# Shaping a nanobody against a PqqD family chaperone

The starting design is a 120-residue nanobody (VHH) that sets all three CDR loops, and some framework, against a largely helical face of its target, a PqqD family peptide modification chaperone from a Candidatus Aenigmatarchaeota archaeon. All structures and binding outcomes here are computed predictions, not assay measurements.

Target sequence: MLENKKPLLAKNLKIIEYVGILYATFDGERIWEIDRGTYAVMRMCDGKKTVKEIAKEIAEKIDSTVEDVLPTLERILTDLEKHKFITFL

Starting design: QVQLQESGGGLVQAGGSLRLSCAASGRTVNILSMAWFRQTPGKEREFVAAIDLILDETLYADSVKGRLTISRGNAKNTVSLQMNVLKPDDTAVYYCAAEPGNVEDEKDYWGQGTQVTVSS

Predicted structure:
Amino acid sequence: MLENKKPLLAKNLKIIEYVGILYATFDGERIWEIDRGTYAVMRMCDGKKTVKEIAKEIAEKIDSTVEDVLPTLERILTDLEKHKFITFL
Amino acid sequence: QVQLQESGGGLVQAGGSLRLSCAASGRTVNILSMAWFRQTPGKEREFVAAIDLILDETLYADSVKGRLTISRGNAKNTVSLQMNVLKPDDTAVYYCAAEPGNVEDEKDYWGQGTQVTVSS
Repeated sequence: MLENKKPLLAKNLKIIEYVGILYATFDGERIWEIDRGTYAVMRMCDGKKTVKEIAKEIAEKIDSTVEDVLPTLERILTDLEKHKFITFL
Repeated sequence: QVQLQESGGGLVQAGGSLRLSCAASGRTVNILSMAWFRQTPGKEREFVAAIDLILDETLYADSVKGRLTISRGNAKNTVSLQMNVLKPDDTAVYYCAAEPGNVEDEKDYWGQGTQVTVSS
């Protein structure tokens, strides 16, 4: 189950801000636009918290429930892993 | 899916203040950040301010730093833009935007806009 895995942000990923838009890049040649909420999720990916634990923290911040947050969080994390921005431990 | 409604615009004299609000409705659990943009006729939309709803980190355009403050509103799924020491150059339609939490280009949600007019 993805919810029990521990996402870890890639150490070599760089984040650049330009006129209110965030970009991710490993080498400055390929860049991807990321939104601010996704960036906040990335910063929670410390390799120590499980996906479920991250969902609980988000739910408390946005006055929601883990049940409601978890599907959205799992979609975001799956997309991040696809781009190699995170790994699951 | 998500609908955004801005309010609080109007006419104000230079040096005055306004407080804009943006309320989100619909499937709001997917909104993890919100932002304000502004636009004058004939120009492209200009970034004003943004806040993430998880860590409460904010970002401001250089032209508005120290004068405008984005924050969570009092109501659930609401953000506010406190606008102080307004200048005629701040005259624009102000749009609220919400980002759907994705890496690839996915369309943001936008409000209809609220007019702010600053007279000299």

Numbering runs sequentially along each chain, not by an antibody scheme. CDR1 lies against target Gly37, Asp68, Val69 and Thr72. CDR2 covers target Arg36, Ala40 and Arg43, while CDR3 hydrogen-bonds to target Asp35 and Thr38 and reaches His83 and Phe85. Each candidate is made from, and compared with, the best design so far, called the parent.

## V29A, L32F and E57D

What happens when V29A and L32F alter CDR1 and E57D shortens a CDR2 acid?

Predicted binding is improved, and this candidate becomes the parent. Binder Leu32 touches only target Gly37, whereas Phe32 also reaches Val41, Ile58, Ile62, Thr72 and Ile76. Filling this mostly hydrophobic patch probably helps, though no substitution is tested alone. Binder Ala29 keeps target Asp68 but loses Val69, and binder Asp57 preserves the salt bridge to target Arg43.

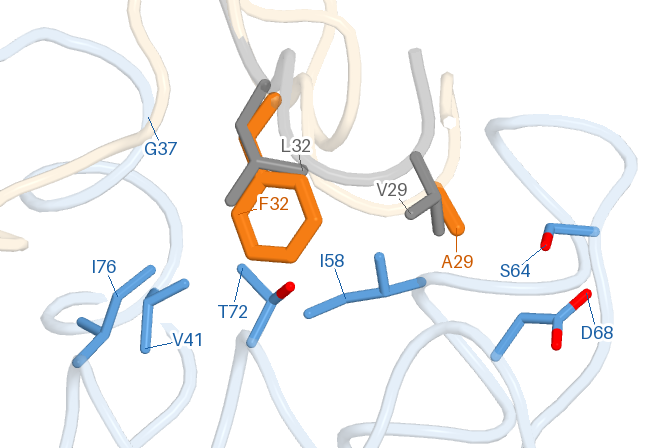
L32F and V29A near target Gly37, Val41, Ile58 and Asp68, with old side chains gray, new ones orange and target residues blue. The close-ups each come from a single predicted structure, whose polar contacts are dashed; the discussion ignores those that don't recur across predictions.

## S33I, E99V and N102W

How does the design respond to the more hydrophobic S33I, E99V and N102W?

Predicted binding is greatly reduced, so the parent stays. In the parent, binder Ser33 rests on target Arg36, binder Glu99 on target Asp35, and the binder's Asn102 makes backbone hydrogen bonds with target Asp35 and Thr38. Greasy bulk may suit this polar stretch poorly, but the candidate cannot be placed reliably.

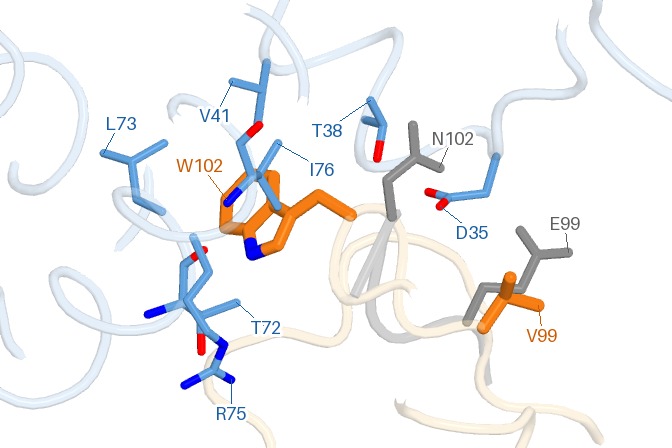
N102W and E99V laid onto the parent's pose, near target Asp35, Thr38 and Arg75.

## D57E and N102S

What follows when D57E restores the longer acid and N102S shrinks a CDR3 side chain?

Predicted binding is essentially unchanged, and neither substitution is kept. Either acid at binder position 57 pairs with target Arg43. Binder Ser102 retains the backbone bonds and, along with neighboring Val103, gains hydrogen bonding to target Asp79. These added contacts bring no clear net benefit.

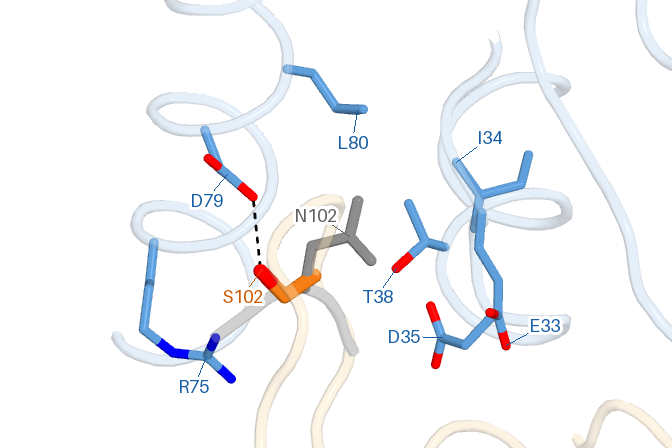
N102S beside target Asp35, Thr38 and Asp79.

## F32Y and D52R

What comes of adding a hydroxyl with F32Y and reversing a charge with D52R?

The pair sharply reduces predicted binding and is discarded. No dependable pose emerges. Binder Tyr32 may bury its hydroxyl in the hydrophobic patch, while binder Arg52 puts a positive charge where aspartate lay against target Arg36 and Ala40. Either could be responsible.

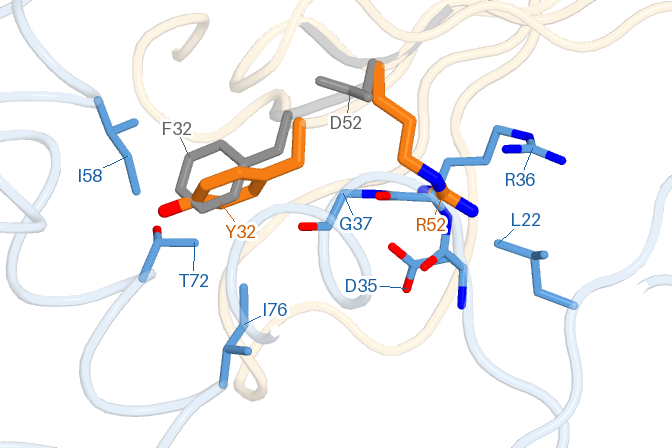
F32Y and D52R overlaid on the parent's pose, with target Arg36, Ile58 and Ile76.

## T28W and F32S

How does CDR1 fare when T28W adds an aromatic side chain and F32S removes one?

Predicted binding is much reduced, and the parent stands. Binder Thr28 only grazes target Ile62, whereas binder Phe32 spans the hydrophobic patch. Serine presumably leaves that patch unfilled, and a peripheral tryptophan may not compensate, although the candidate's placement is uncertain.

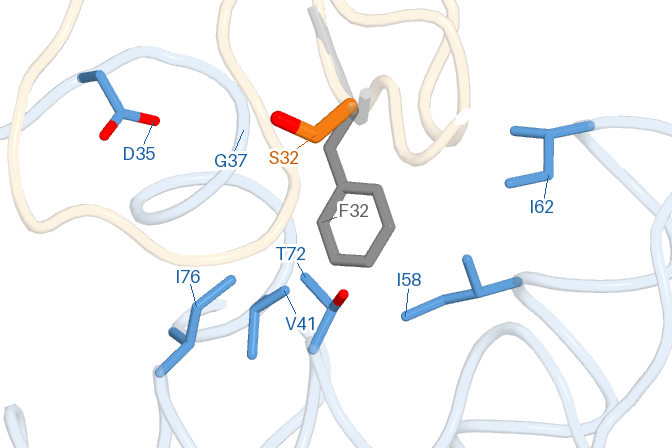
F32S laid onto the parent's pose, among target Val41, Ile58, Ile62 and Ile76.

## L55N and D57G

What do L55N and D57G do in CDR2?

They greatly reduce predicted binding and are dropped. In the parent, binder Leu55 lies against target Ala40 and Arg43, and binder Asp57 pairs with that arginine. With no trustworthy pose to inspect, the likely explanation is a loss of nonpolar packing, the salt bridge, or both.

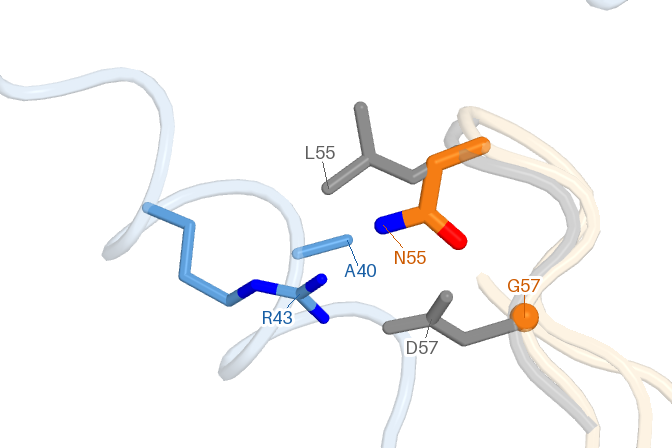
L55N and D57G overlaid on the parent's pose, beside target Ala40 and Arg43.

## A50V and N102D

What results from extra bulk through A50V and a new charge through N102D?

Predicted binding is reduced, leaving the parent in place. Binder Val50 meets target Arg36 more fully than alanine does. However, binder Asp102 loses the backbone bond to target Thr38 and sits near target Asp79, so repulsion between the acids plausibly outweighs the added packing.

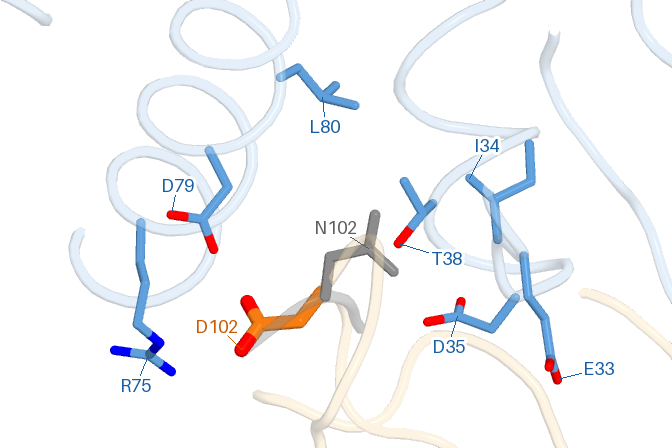
N102D near target Asp35, Thr38 and Asp79.

## S33Q and L53Y

How does the interface take the larger side chains of S33Q and L53Y?

A large reduction in predicted binding rules this candidate out. The parent's small Ser33 sits against target Arg36, and its Leu53 just brushes target Lys61 and Ile62. Crowding is possible at either site, but the modelled complex is too uncertain to show it.

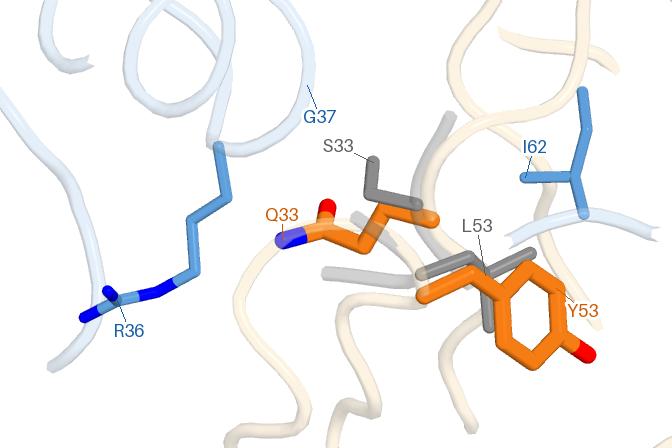
S33Q and L53Y with target Arg36, Gly37 and Ile62.

## L55F and N102S

What happens when L55F accompanies a return of N102S?

This pairing improves predicted binding and becomes the parent. Binder Phe55 keeps leucine's contacts with target Ala40 and Arg43 and extends to Met44, a good partner for an aromatic ring. Binder Ser102 and Val103 again engage target Asp79, and binder Ala29 picks up target Val69. Since N102S brings no clear gain alongside D57E, Phe55 is the likelier contributor, though it is not isolated.

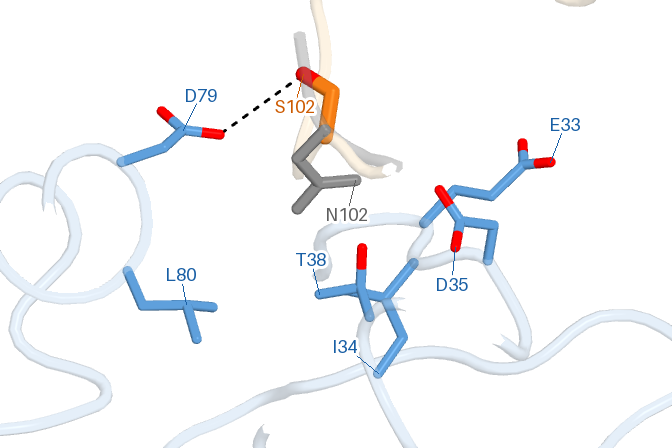
N102S with target Asp35, Thr38 and Asp79.

## R27K and I54T

What is the effect of R27K in CDR1 with I54T in CDR2?

Predicted binding is strongly reduced, and neither is retained. Binder Lys27 loses arginine's faint contact with target Asp68 and Thr72. Binder Thr54 touches target Met44 in place of Ala40 and Ile58. Binder Phe32 also loses target Ile62, and binder Asp52 loses target Ala40, suggesting that the smaller, polar threonine loosens the surrounding packing.

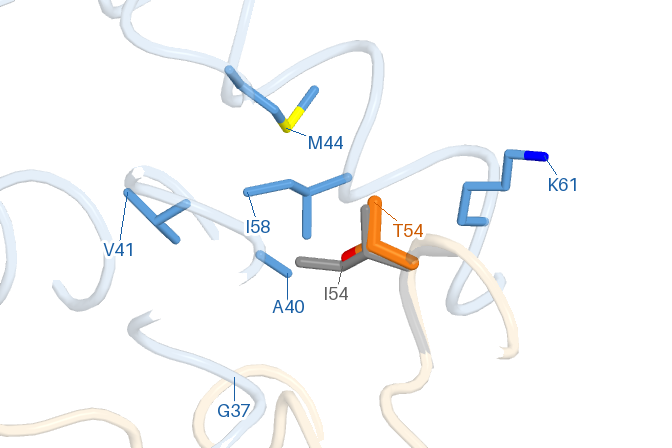
I54T among target Ala40, Met44 and Ile58.

## E99H and E104D

How does CDR3 respond when E99H removes one acid and E104D shortens another?

Predicted binding stays about level, so the parent remains. Binder His99 replaces a like-charge approach to target Asp35 with a hydrogen bond, but binder Gly101 and Ser102 lose their backbone bonds to that residue. Binder Asp104 only skims target Trp32, which glutamate rests against. Gains and losses may cancel.

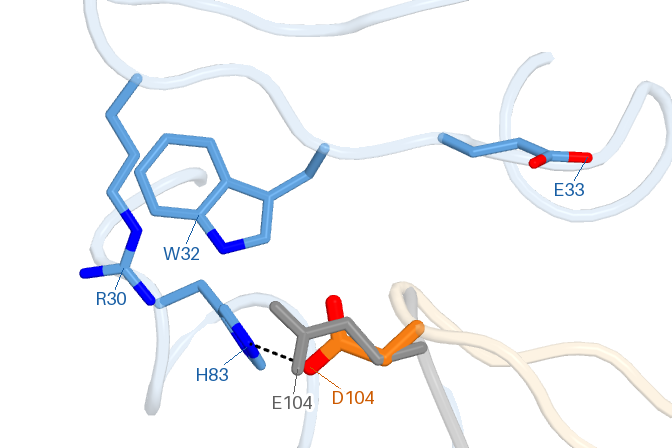
E104D near target Trp32, Glu33 and His83.

## F32Q, S33N, P100Y and S102Y

What follows from F32Q and S33N in CDR1 plus P100Y and S102Y in CDR3?

Predicted binding is severely reduced, and the candidate is set aside. It has no reliable pose. Binder Gln32 gives up the ring that covers the hydrophobic patch. The other substitutions may disturb the parent's hydrogen bonds from binder Ser33, Pro100 and Ser102 to target Gly37, Arg75 and Asp79, respectively.

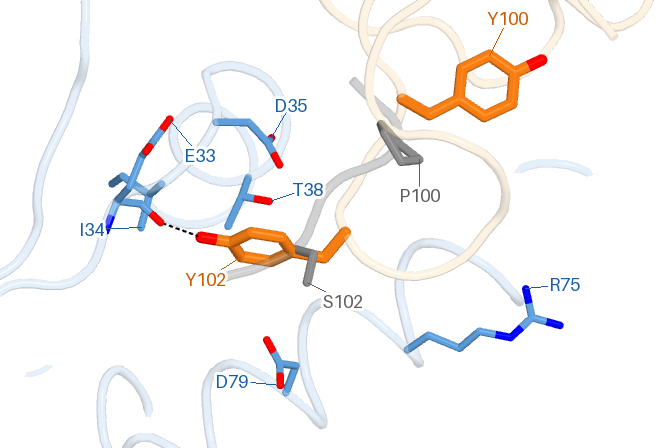
S102Y and P100Y near target Asp35, Arg75 and Asp79.

## I31L and S102A

What do the conservative substitutions I31L and S102A bring?

They reduce predicted binding and are not carried forward. Either residue at binder position 31 scarcely reaches target Ile62. Binder Ala102 touches target Asp79 but lacks serine's hydroxyl to bond with it, and binder residues 101 and 102 lose their backbone bonds to target Asp35. The weakened polar network is the probable cause.

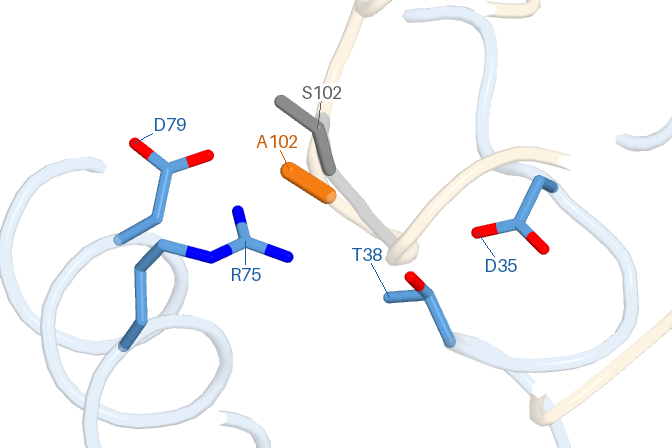
S102A beside target Asp35, Thr38 and Asp79.

## R27P, F55P, G101V and S102D

How does a candidate fare with R27P, F55P, G101V and S102D spread across its loops?

Its predicted binding is greatly reduced, and the parent is kept. Binder Pro27 makes no lasting contact, binder Pro55 loses target Ala40 and Met44, and binder Asp102 trades serine's hydrogen bonds for a salt bridge to target Arg75. Binder Val101 reaches target Gly37 and Ile76, while CDR1 loses its hold on target Thr72 and Ile76. New contacts, including a salt bridge from binder Asp52 to target Arg36, apparently cannot offset these losses.

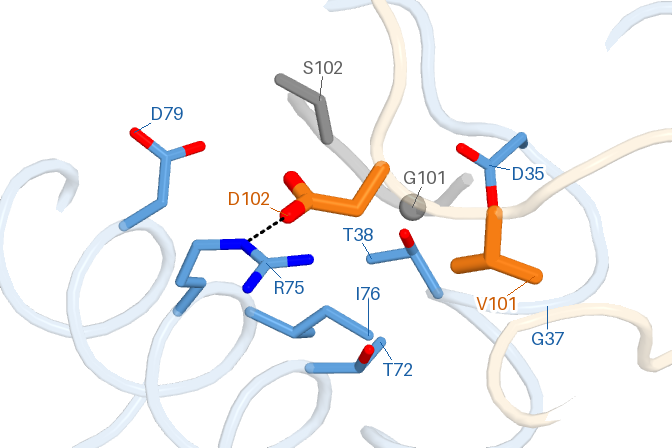
G101V and S102D near target Gly37, Arg75, Ile76 and Asp79.

## G101P and E104G

What happens when G101P removes a CDR3 glycine and E104G introduces another?

Predicted binding is improved, making this the parent. Binder Pro101 exchanges glycine's backbone bonds to target Asp35 and Arg75 for packing against target Thr38, Thr72 and Ile76. Binder Gly104 gives up target Trp32 but bonds backbone to backbone with target Glu33. Proline may stiffen the loop while glycine allows a closer approach. The gain comes despite binder Phe32 losing target Ile76, and binder Ser33 and Pro100 losing hydrogen bonds.

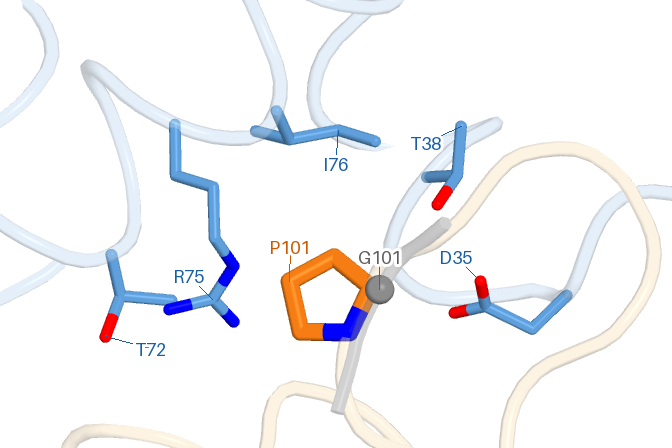
G101P with target Thr38, Thr72 and Ile76.

## E99G, D105K, E106P and D108Y

What comes of replacing CDR3 acids through E99G, D105K, E106P and D108Y?

The set improves predicted binding and is kept. Binder Gly99 removes the acid beside target Asp35. Binder Pro106 now rests on target Glu33, which binder Lys105 lightly touches. Binder Tyr108 makes no consistent contact, and binder Val103 loses target Ile34. Less repulsion from this acidic stretch is a reasonable inference, but the credit cannot be divided.

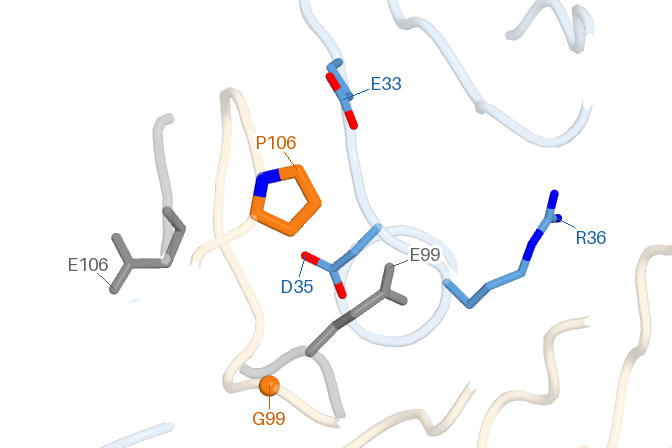
E99G and E106P near target Glu33, Asp35 and Arg36.

## What the target wants from a binder

This last candidate is the best overall, with a confidently modelled interface and predicted binding greatly improved over the start. It carries V29A, L32F, L55F, E57D, E99G, G101P, N102S, E104G, D105K, E106P and D108Y.

Final design: QVQLQESGGGLVQAGGSLRLSCAASGRTANIFSMAWFRQTPGKEREFVAAIDLIFDDTLYADSVKGRLTISRGNAKNTVSLQMNVLKPDDTAVYYCAAGPPSVGKPKYYWGQGTQVTVSS

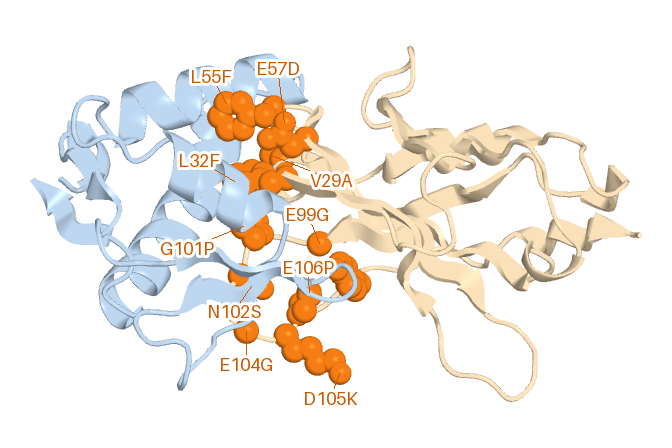
The final complex, with the target pale blue, the binder pale orange and side chains that differ from the start as orange spheres.

The predictions favor a hydrophobic center, with binder Phe32 against target Val41, Ile58 and Ile62, and binder Ile54 and Phe55 over target Ala40, Met44 and Ile58. Beside it, they favor binder Ser33 and Asp52 against target Arg36, and either acid at binder position 57 for target Arg43. The binder's framework residues Arg72 and Lys76, never varied, hold target Lys61 and Asp63.

In CDR3, they favor Pro101 for packing, a small, neutral hydrogen-bonding residue at 102, Val103 against the target's aromatic residues, Gly104 for a backbone bond, and fewer acids near target Glu33 and Asp35.

Because substitutions come in groups, the warnings are inferences. The predictions disfavor polar replacements at binder positions 32, 54 and 55, extra bulk at 33, arginine at 52, proline at 55, loss of the acid at 57, and alanine, aspartate or a large aromatic at 102.